Redesigning a minibinder for a DinB family protein

Our target is a DinB family protein from Flavobacterium.

Here is its sequence: MNRQGAVGALLDIYEQTISDLKNVIKDISDNDLTKILDKKTTNEDCRSIQTILTHVVSSGYSYAISIHNYKENNVERPEKILRLTIAEYLNDLTDVFAFTENVFKEIKDDELEQPVNSLKMQTSWGQCYDIEQITEHAIVHILRHKRQIERMKRDKL

And here is the minibinder we start from: MRERFLRLLIRLAYRKKNKPIIKVASRLYERVKEYDDDDDDDDEIYSDLEIIISNKLKNYDDFDIIK

Here is the predicted structure of the unmutated complex.
């Protein structure tokens, strides 16, 4: 543990989930990255490790940008990028956490919770989140997709 | 794994009331339950969180009750 307060605890746990995902993917070959492994899914984000990782990175920026825009305006989401190498995704995961950490530099512990629902962020999937809730969602999102990739490694590669 | 994670949170909350890590862990437990997908991997996610949180806490004096 190397950060202080409730913001520090959230960032420490999130950082560890990012590190754990990087450890799961670092030994996946670039050829295996792009293989279509779930041809039956209707979710395009879950057909390959490549599309899962693109989704993870894009979602991470979306969560951080939502927090930033909640306090300020004018940051647009990055375009989704399909990478051809694992090394590029390792860099993307490092970069999305660094971007998130920078957004949190302006956030104090007493800003994490918003008890009034009308003052919360509205997500595109229909939930009302304060900063703590969207960050906890981001943490669980990493872990679920890490486990999804682990299952693909075990069962289909 | 839910039972083991919940027992860990109860012990840590009792001994380390108001520590930021314990507060975040308690909320993450509830967040896993609220995820809107088939819940086949909930036990795995709780197990991952237990490991992360236990490792972050192992340098505290009263962490030894978890082992």
């Amino acid at each position: 543990m190397n950060r202080q307060g409730a913001v520090g605890a959230l960032l420490d746990i999130y950082e560890q989930t990012i590190s754990d995902l990087k450890n799961v993917i670092k030994d996946i070959s670039d050829n295996d990255l792009t293989k279509i492994l779930d041809k039956k899914t209707t979710n395009e984000d879950c057909r390959s490790i490549q599309t899962i990782l693109t989704h993870v990175v894009s979602s991470g920026y979306s969560y951080a940008i939502s927090i930033h825009n909640y306090k300020e305006n004018n940051v647009e989401r990055p375009e989704k990028i399909l990478r051809l190498t694992i090394a590029e995704y390792l860099n993307d995961l490092t970069d999305v956490f660094a971007f998130t950490e920078n957004v949190f530099k302006e956030i104090k512990d007493d800003e994490l919770e918003q008890p009034v629902n009308s003052l919360k962020m509205q997500t595109s999937w229909g939930q009302c989140y304060d900063i703590e809730q969207i960050t906890e969602h981001a943490i669980v999102h990493i872990l679920r997709h890490k486990r999804q990739i682990e299952r693909m490694k075990r069962d289909k590669l | 794994m839910r039972e083991r994670f919940l027992r860990l949170l109860i012990r840590l909350a009792y001994r380390k009331k108001n520590k930021p890590i314990i507060k975040v862990a308690s909320r993450l437990y509830e967040r896993v339950k609220e995820y809107d997908d088939d819940d086949d991997d909930d036990d795995e996610i709780y197990s991952d969180l237990e490991i992360i949180i236990s490792n972050k806490l192992k340098n505290y004096d009263d962490f030894d009750i978890i082992k």

Every structure and outcome we discuss is a computed prediction, not a laboratory measurement.

We begin with P20N. The binder's Pro20, in its second helix, rests against the target's Gly5. Following this swap, predicted binding is enhanced. Asn20 keeps Gly5 and also reaches the target's Ala6, while the binder's Tyr35 gains contact with target Tyr129 and a hydrogen bond to target Glu136. Perhaps trading proline's rigid ring for a more adaptable residue lets the helix settle better. This design becomes the parent, the best so far, on which we build.

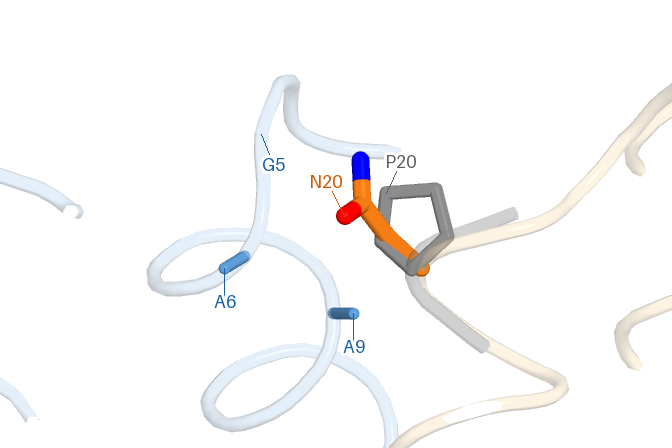
P20N beside target Gly5, Ala6 and Ala9, with the old side chain gray, the new one orange and the target's residues blue. Here and below, any dashes link polar atoms that lie close in one sampled model; a bond that most other predictions lack is treated as absent in the text.

Next is I52L/Y60R, in the binder's third helix. Ile52 lies against target Ile13 and Gln16, and Tyr60 against target Asn2. This variant is predicted to bind far worse, so the parent stays. Leu52 keeps both partners and adds target Thr17, but Arg60 finds no lasting contact. Either the altered branching at 52 or the loss of the aromatic ring at 60 could be responsible.

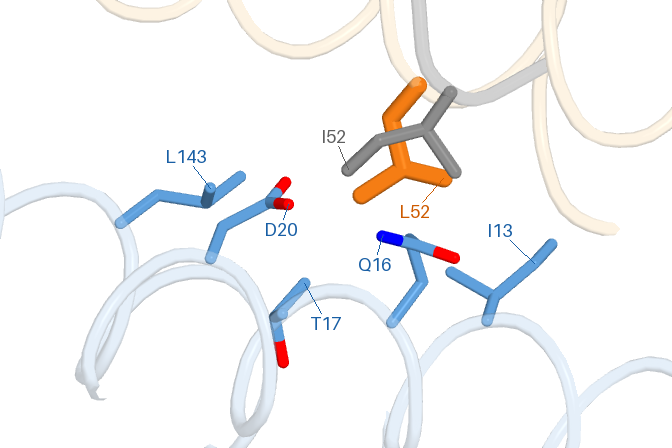
I52L among target Ile13, Gln16, Thr17, Asp20 and Leu143.

Now take K23R/Y35M, in the second helix. The binder's Lys23 forms a salt bridge with target Glu113. Its Tyr35 touches target Tyr129, Glu136, His137 and Val140, and hydrogen-bonds to that glutamate. In the predictions, this pair appears to boost binding, and both swaps join Asn20 in the parent.

Arg23 now bridges to target Glu132 as well as Glu113, and the binder's Arg27 also pairs with Glu113. Met35 keeps His137 and Val140 and makes a backbone hydrogen bond to target Arg144. Arginine's broad charged tip plausibly suits clustered glutamates, and flexible methionine may fit well against valine, but we cannot divide the credit.

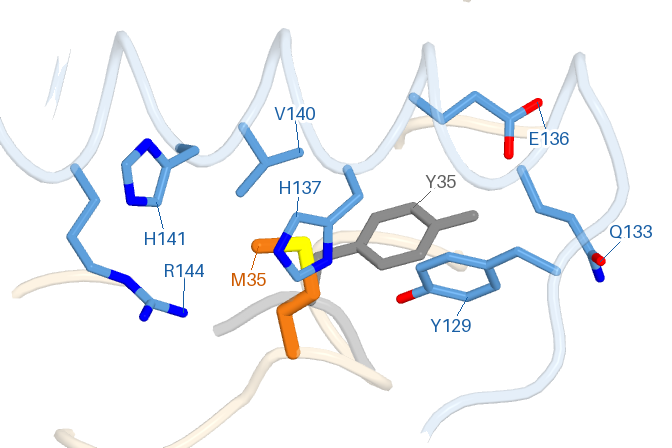
Y35M with target Tyr129, Glu136, His137, Val140 and Arg144 nearby.

L8Y takes us to the binder's first helix, where Leu8 has no persistent contact with the target. The binder bearing L8Y performs like the parent in the modelling, and we keep leucine. Tyr8 finds no partner either, so its ring probably lies too far from the target to matter.

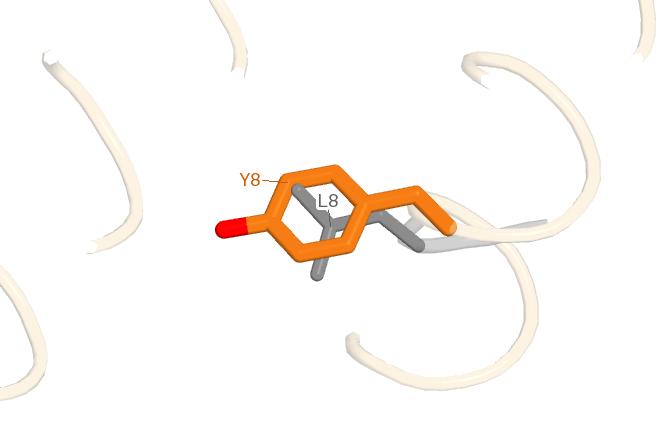
L8Y, with no target residue close enough to draw.

With D36G/I45V, we change the binder's Asp36, a loop residue with no regular target partner, and its Ile45, which meets target Leu143 and Arg144 from the third helix. Relative to the parent, the pair seems to leave predicted complex formation unaffected, and neither swap is kept. Gly36 only grazes Arg144, and Val45 holds the same partners as isoleucine. A slightly smaller branched side chain apparently does the same job.

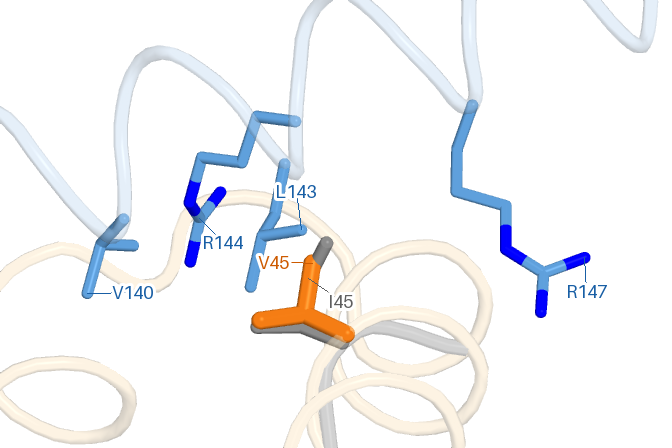
I45V facing target Val140, Leu143, Arg144 and Arg147.

Consider D41E. The binder's Asp41, in the third helix, makes a salt bridge with target Arg151. This variant's expected affinity is similar to the parent's, so aspartate stays. Glu41 preserves the bridge and also leans against the arginine, which suggests that either length of acidic side chain can reach it.

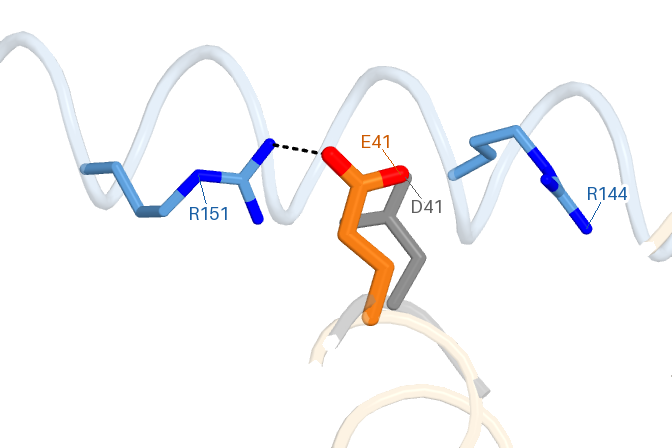
D41E near target Arg144 and Arg151.

In V32I/K56S, the binder's Val32 starts out against target Val140, from the second helix, and its Lys56 against target Asp12, from the third. Following these swaps, predicted binding is reduced, and we drop them. Ile32 still meets Val140, but Ser56 leaves Asp12 and merely brushes target Asn2 and Ile13. Losing a long, positive side chain beside an aspartate is a plausible cost, though the extra bulk at 32 could also contribute.

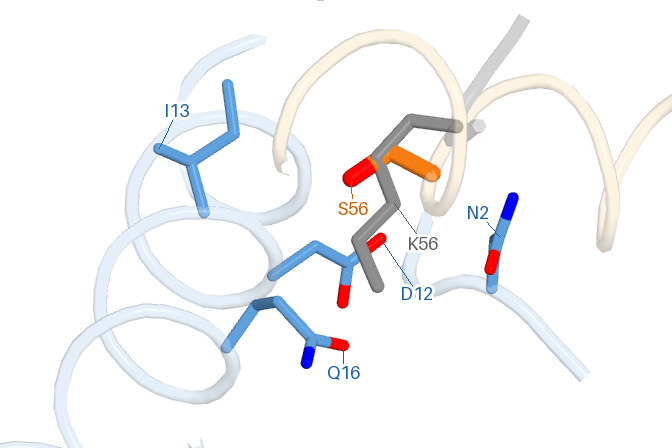
K56S alongside target Asn2, Asp12, Ile13 and Gln16.

The next design is I52L/F63E. The binder's Ile52, as before, touches target Ile13 and Gln16, while its loop residue Phe63 has no stable target contact. This variant is predicted to bind worse, and we set it aside. Leu52 keeps the same partners and Glu63 gains none, but the binder's Asp48 slips off target Leu143 and its Lys56 shifts from target Asp12 to Gln16. Leucine may disturb how the third helix sits, although we have never seen it alone.

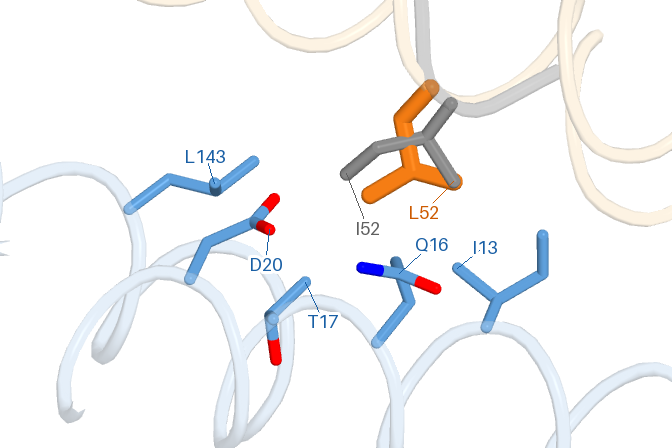
I52L shown with target Ile13, Gln16, Thr17, Asp20 and Leu143.

What about D39E/F63E? Neither the binder's Asp39, in the third helix, nor its Phe63 consistently touches the target. By the computation, the pair appears to compromise binding, so the parent stands. Neither glutamate engages the target, and the contacts do not explain the result. F63E is shared with the previous design, so perhaps the phenylalanine supports the binder's own fold.

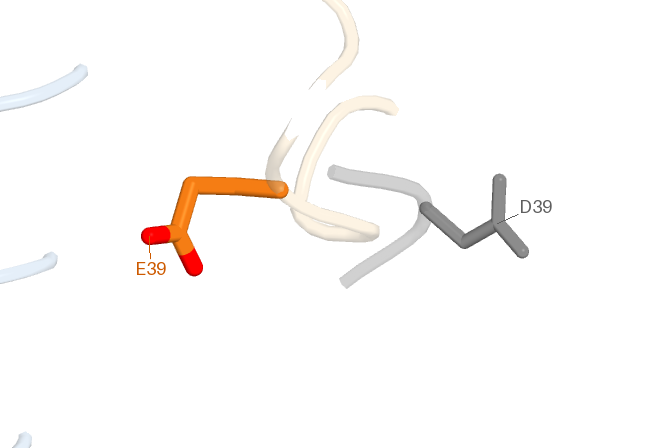
D39E, with the old binder laid onto the new pose and no target residue near enough to draw.

Now N20P/E44D. The binder's Asn20 touches target Gly5 and Ala6. Its Glu44, in the third helix, lies along target Arg147 and bridges to target Arg151. The binder bearing these swaps is predicted to underperform the parent and is not kept. Pro20 loses Ala6, and the shorter Asp44 pairs with Arg147 instead of Arg151. Our first design makes proline the natural suspect, though the rearranged salt bridge may matter too.

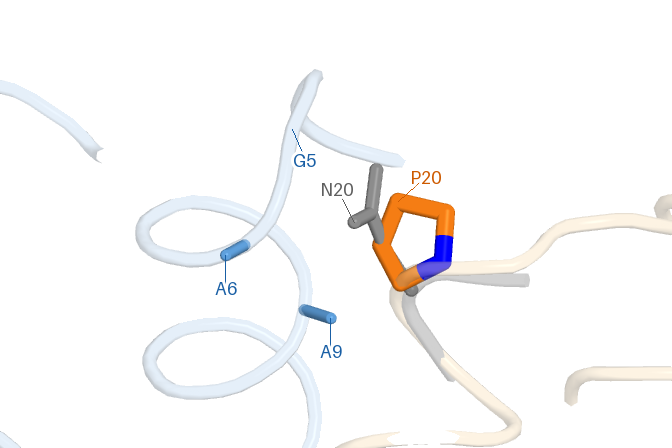
N20P next to target Gly5, Ala6 and Ala9.

I66R changes a loop near the binder's end, where Ile66 makes no sustained target contact. Relative to the parent, it seems to leave modelled complex formation unchanged, and isoleucine stays. Arg66 is similarly unengaged, and a new charge without a partner probably contributes little.

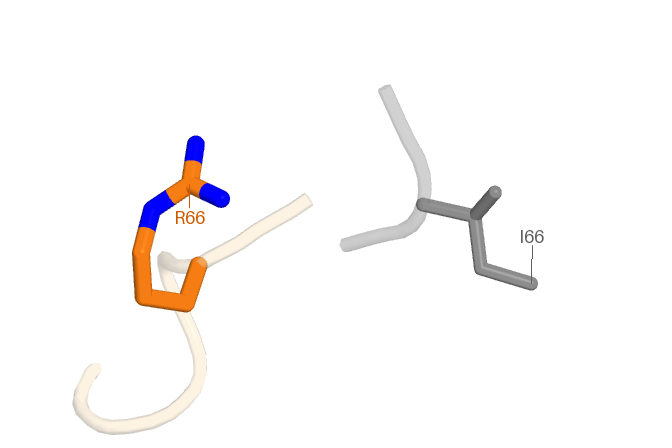
I66R, with the old binder overlaid on the new pose and no target residue within drawing range.

We turn to R27Y, in the second helix. The binder's Arg27 forms salt bridges with target Glu113, Glu132 and Glu136. This variant's predicted affinity is far lower than the parent's, so we keep arginine. Tyr27 still touches those glutamates and even hydrogen-bonds to Glu113, but the salt bridges are gone. Because this swap comes alone, we can reasonably infer that the acidic patch needs a positive charge here, and that filling the space is not enough.

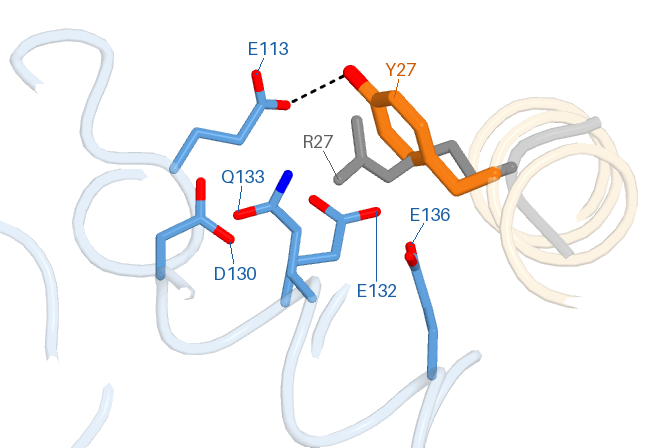
R27Y among target Glu113, Asp130, Glu132, Gln133 and Glu136.

N20H/E44Y revisits the binder's Asn20, beside target Gly5 and Ala6, and its Glu44, which engages target Arg147 and Arg151. Following these swaps, computed binding is essentially unaltered, and the parent stays. His20 retains Gly5 and Ala6, while Tyr44 rests on Arg147 without a salt bridge. Histidine may therefore substitute for asparagine, and the charge at 44 may be dispensable, unless opposite effects are cancelling.

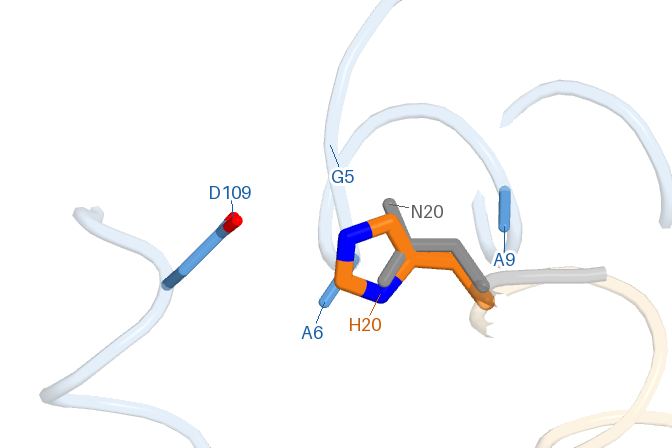
N20H near target Gly5, Ala6, Ala9 and Asp109.

Next comes L28W/N59H. The binder's Leu28, in the second helix, sits against target Glu136 and Ile139, while its Asn59, in the third, has no regular target partner. This variant is expected to bind much worse, and we discard it. Trp28 adds target Ile13, and His59 just skims target Asn2. Meanwhile the binder's Ile21 and Val24 lose target Ala9, and its Arg31 loses target Val140. The bulky tryptophan may be levering its neighbours away, although we do not see it in isolation.

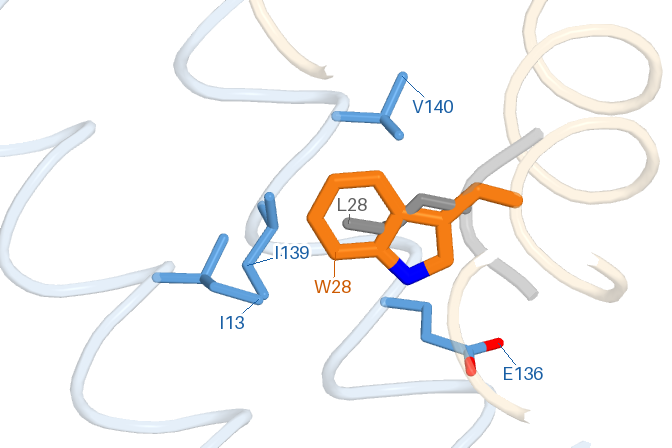
L28W against target Ile13, Glu136, Ile139 and Val140.

I52V/I53R changes adjacent residues of the binder's third helix. Both isoleucines touch target Ile13, and Ile52 also meets target Gln16. In the modelling, the pair appears to compromise binding severely, and it is not kept. The binder now sits differently altogether. Val52 makes a backbone hydrogen bond with target Gln122, and Arg53 hydrogen-bonds to the backbone of target Asn69, Tyr70 and Glu72. A charge facing nonpolar Ile13 probably disfavors the original arrangement, and the smaller valine may add to that.

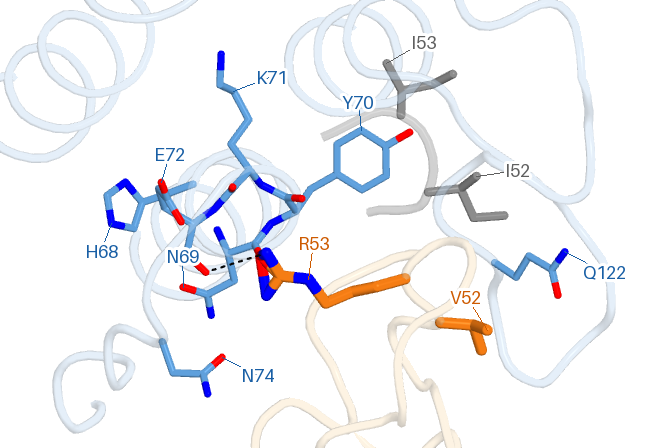
I52V/I53R, with the old binder laid onto the new pose, near target Asn69, Tyr70, Glu72 and Gln122.

Now take N20P alone, replacing the binder's asparagine beside target Gly5 and Ala6. The binder bearing N20P underperforms the parent in the prediction, so asparagine stays. Pro20 again loses Ala6, and we see that proline is unfavorable even without E44D. The bridge from binder Arg27 to target Glu113 also disappears, but it disappeared with P20N too, so the local fit is the more consistent explanation.

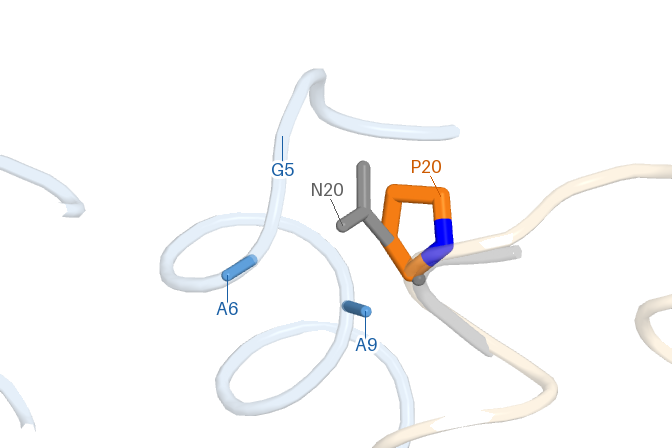
N20P as a single swap, beside target Gly5, Ala6 and Ala9.

Our best design overall carries P20N/K23R/Y35M. It is predicted to bind far better than the starting binder, and its interface is modelled with confidence.

Here is its sequence: MRERFLRLLIRLAYRKKNKNIIRVASRLYERVKEMDDDDDDDDEIYSDLEIIISNKLKNYDDFDIIK

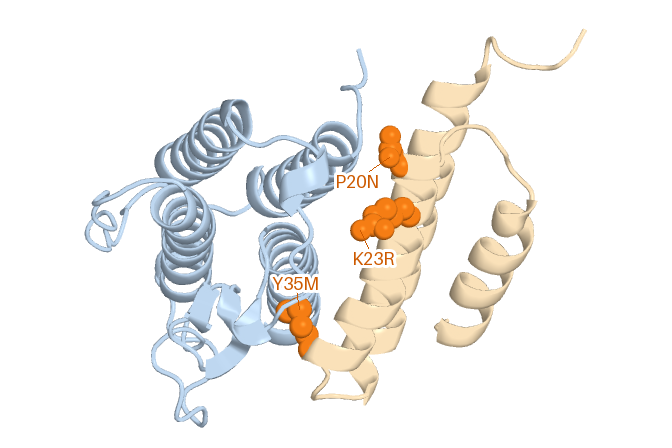
The whole final complex, with the target pale blue, the binder pale orange and the side chains that differ from the start as orange spheres.

So what does this target want? The predictions favor an interface carried by the binder's second and third helices, with positive side chains facing target Glu113, Glu132 and Glu136. The binder's Arg27 is the clearest case, accompanied by Arg23 and Arg31. They also favor asparagine over proline at binder position 20, and methionine at 35 in combination with Arg23.

The binder's Ile21, Val24, Leu28, Val32, Ile45, Leu49, Ile52 and Ile53 supply modestly sized nonpolar side chains to a surface that includes target Ala9, Ile13, Ile139, Val140 and Leu143. Alongside them, its Asp41, Glu44 and Asp48 meet the target's basic patch of Lys146, Arg147 and Arg151, with some apparent latitude at 41 and 44, and its Lys56 rests by target Asp12.

The predictions argue against proline at binder position 20 and against trading the charge at 27 for a neutral ring. Less certainly, because these swaps come in pairs, they favor avoiding a bulky ring at 28, a reshaped side chain at 52, a charge at 53, a short side chain at 56 and an acid in place of Phe63.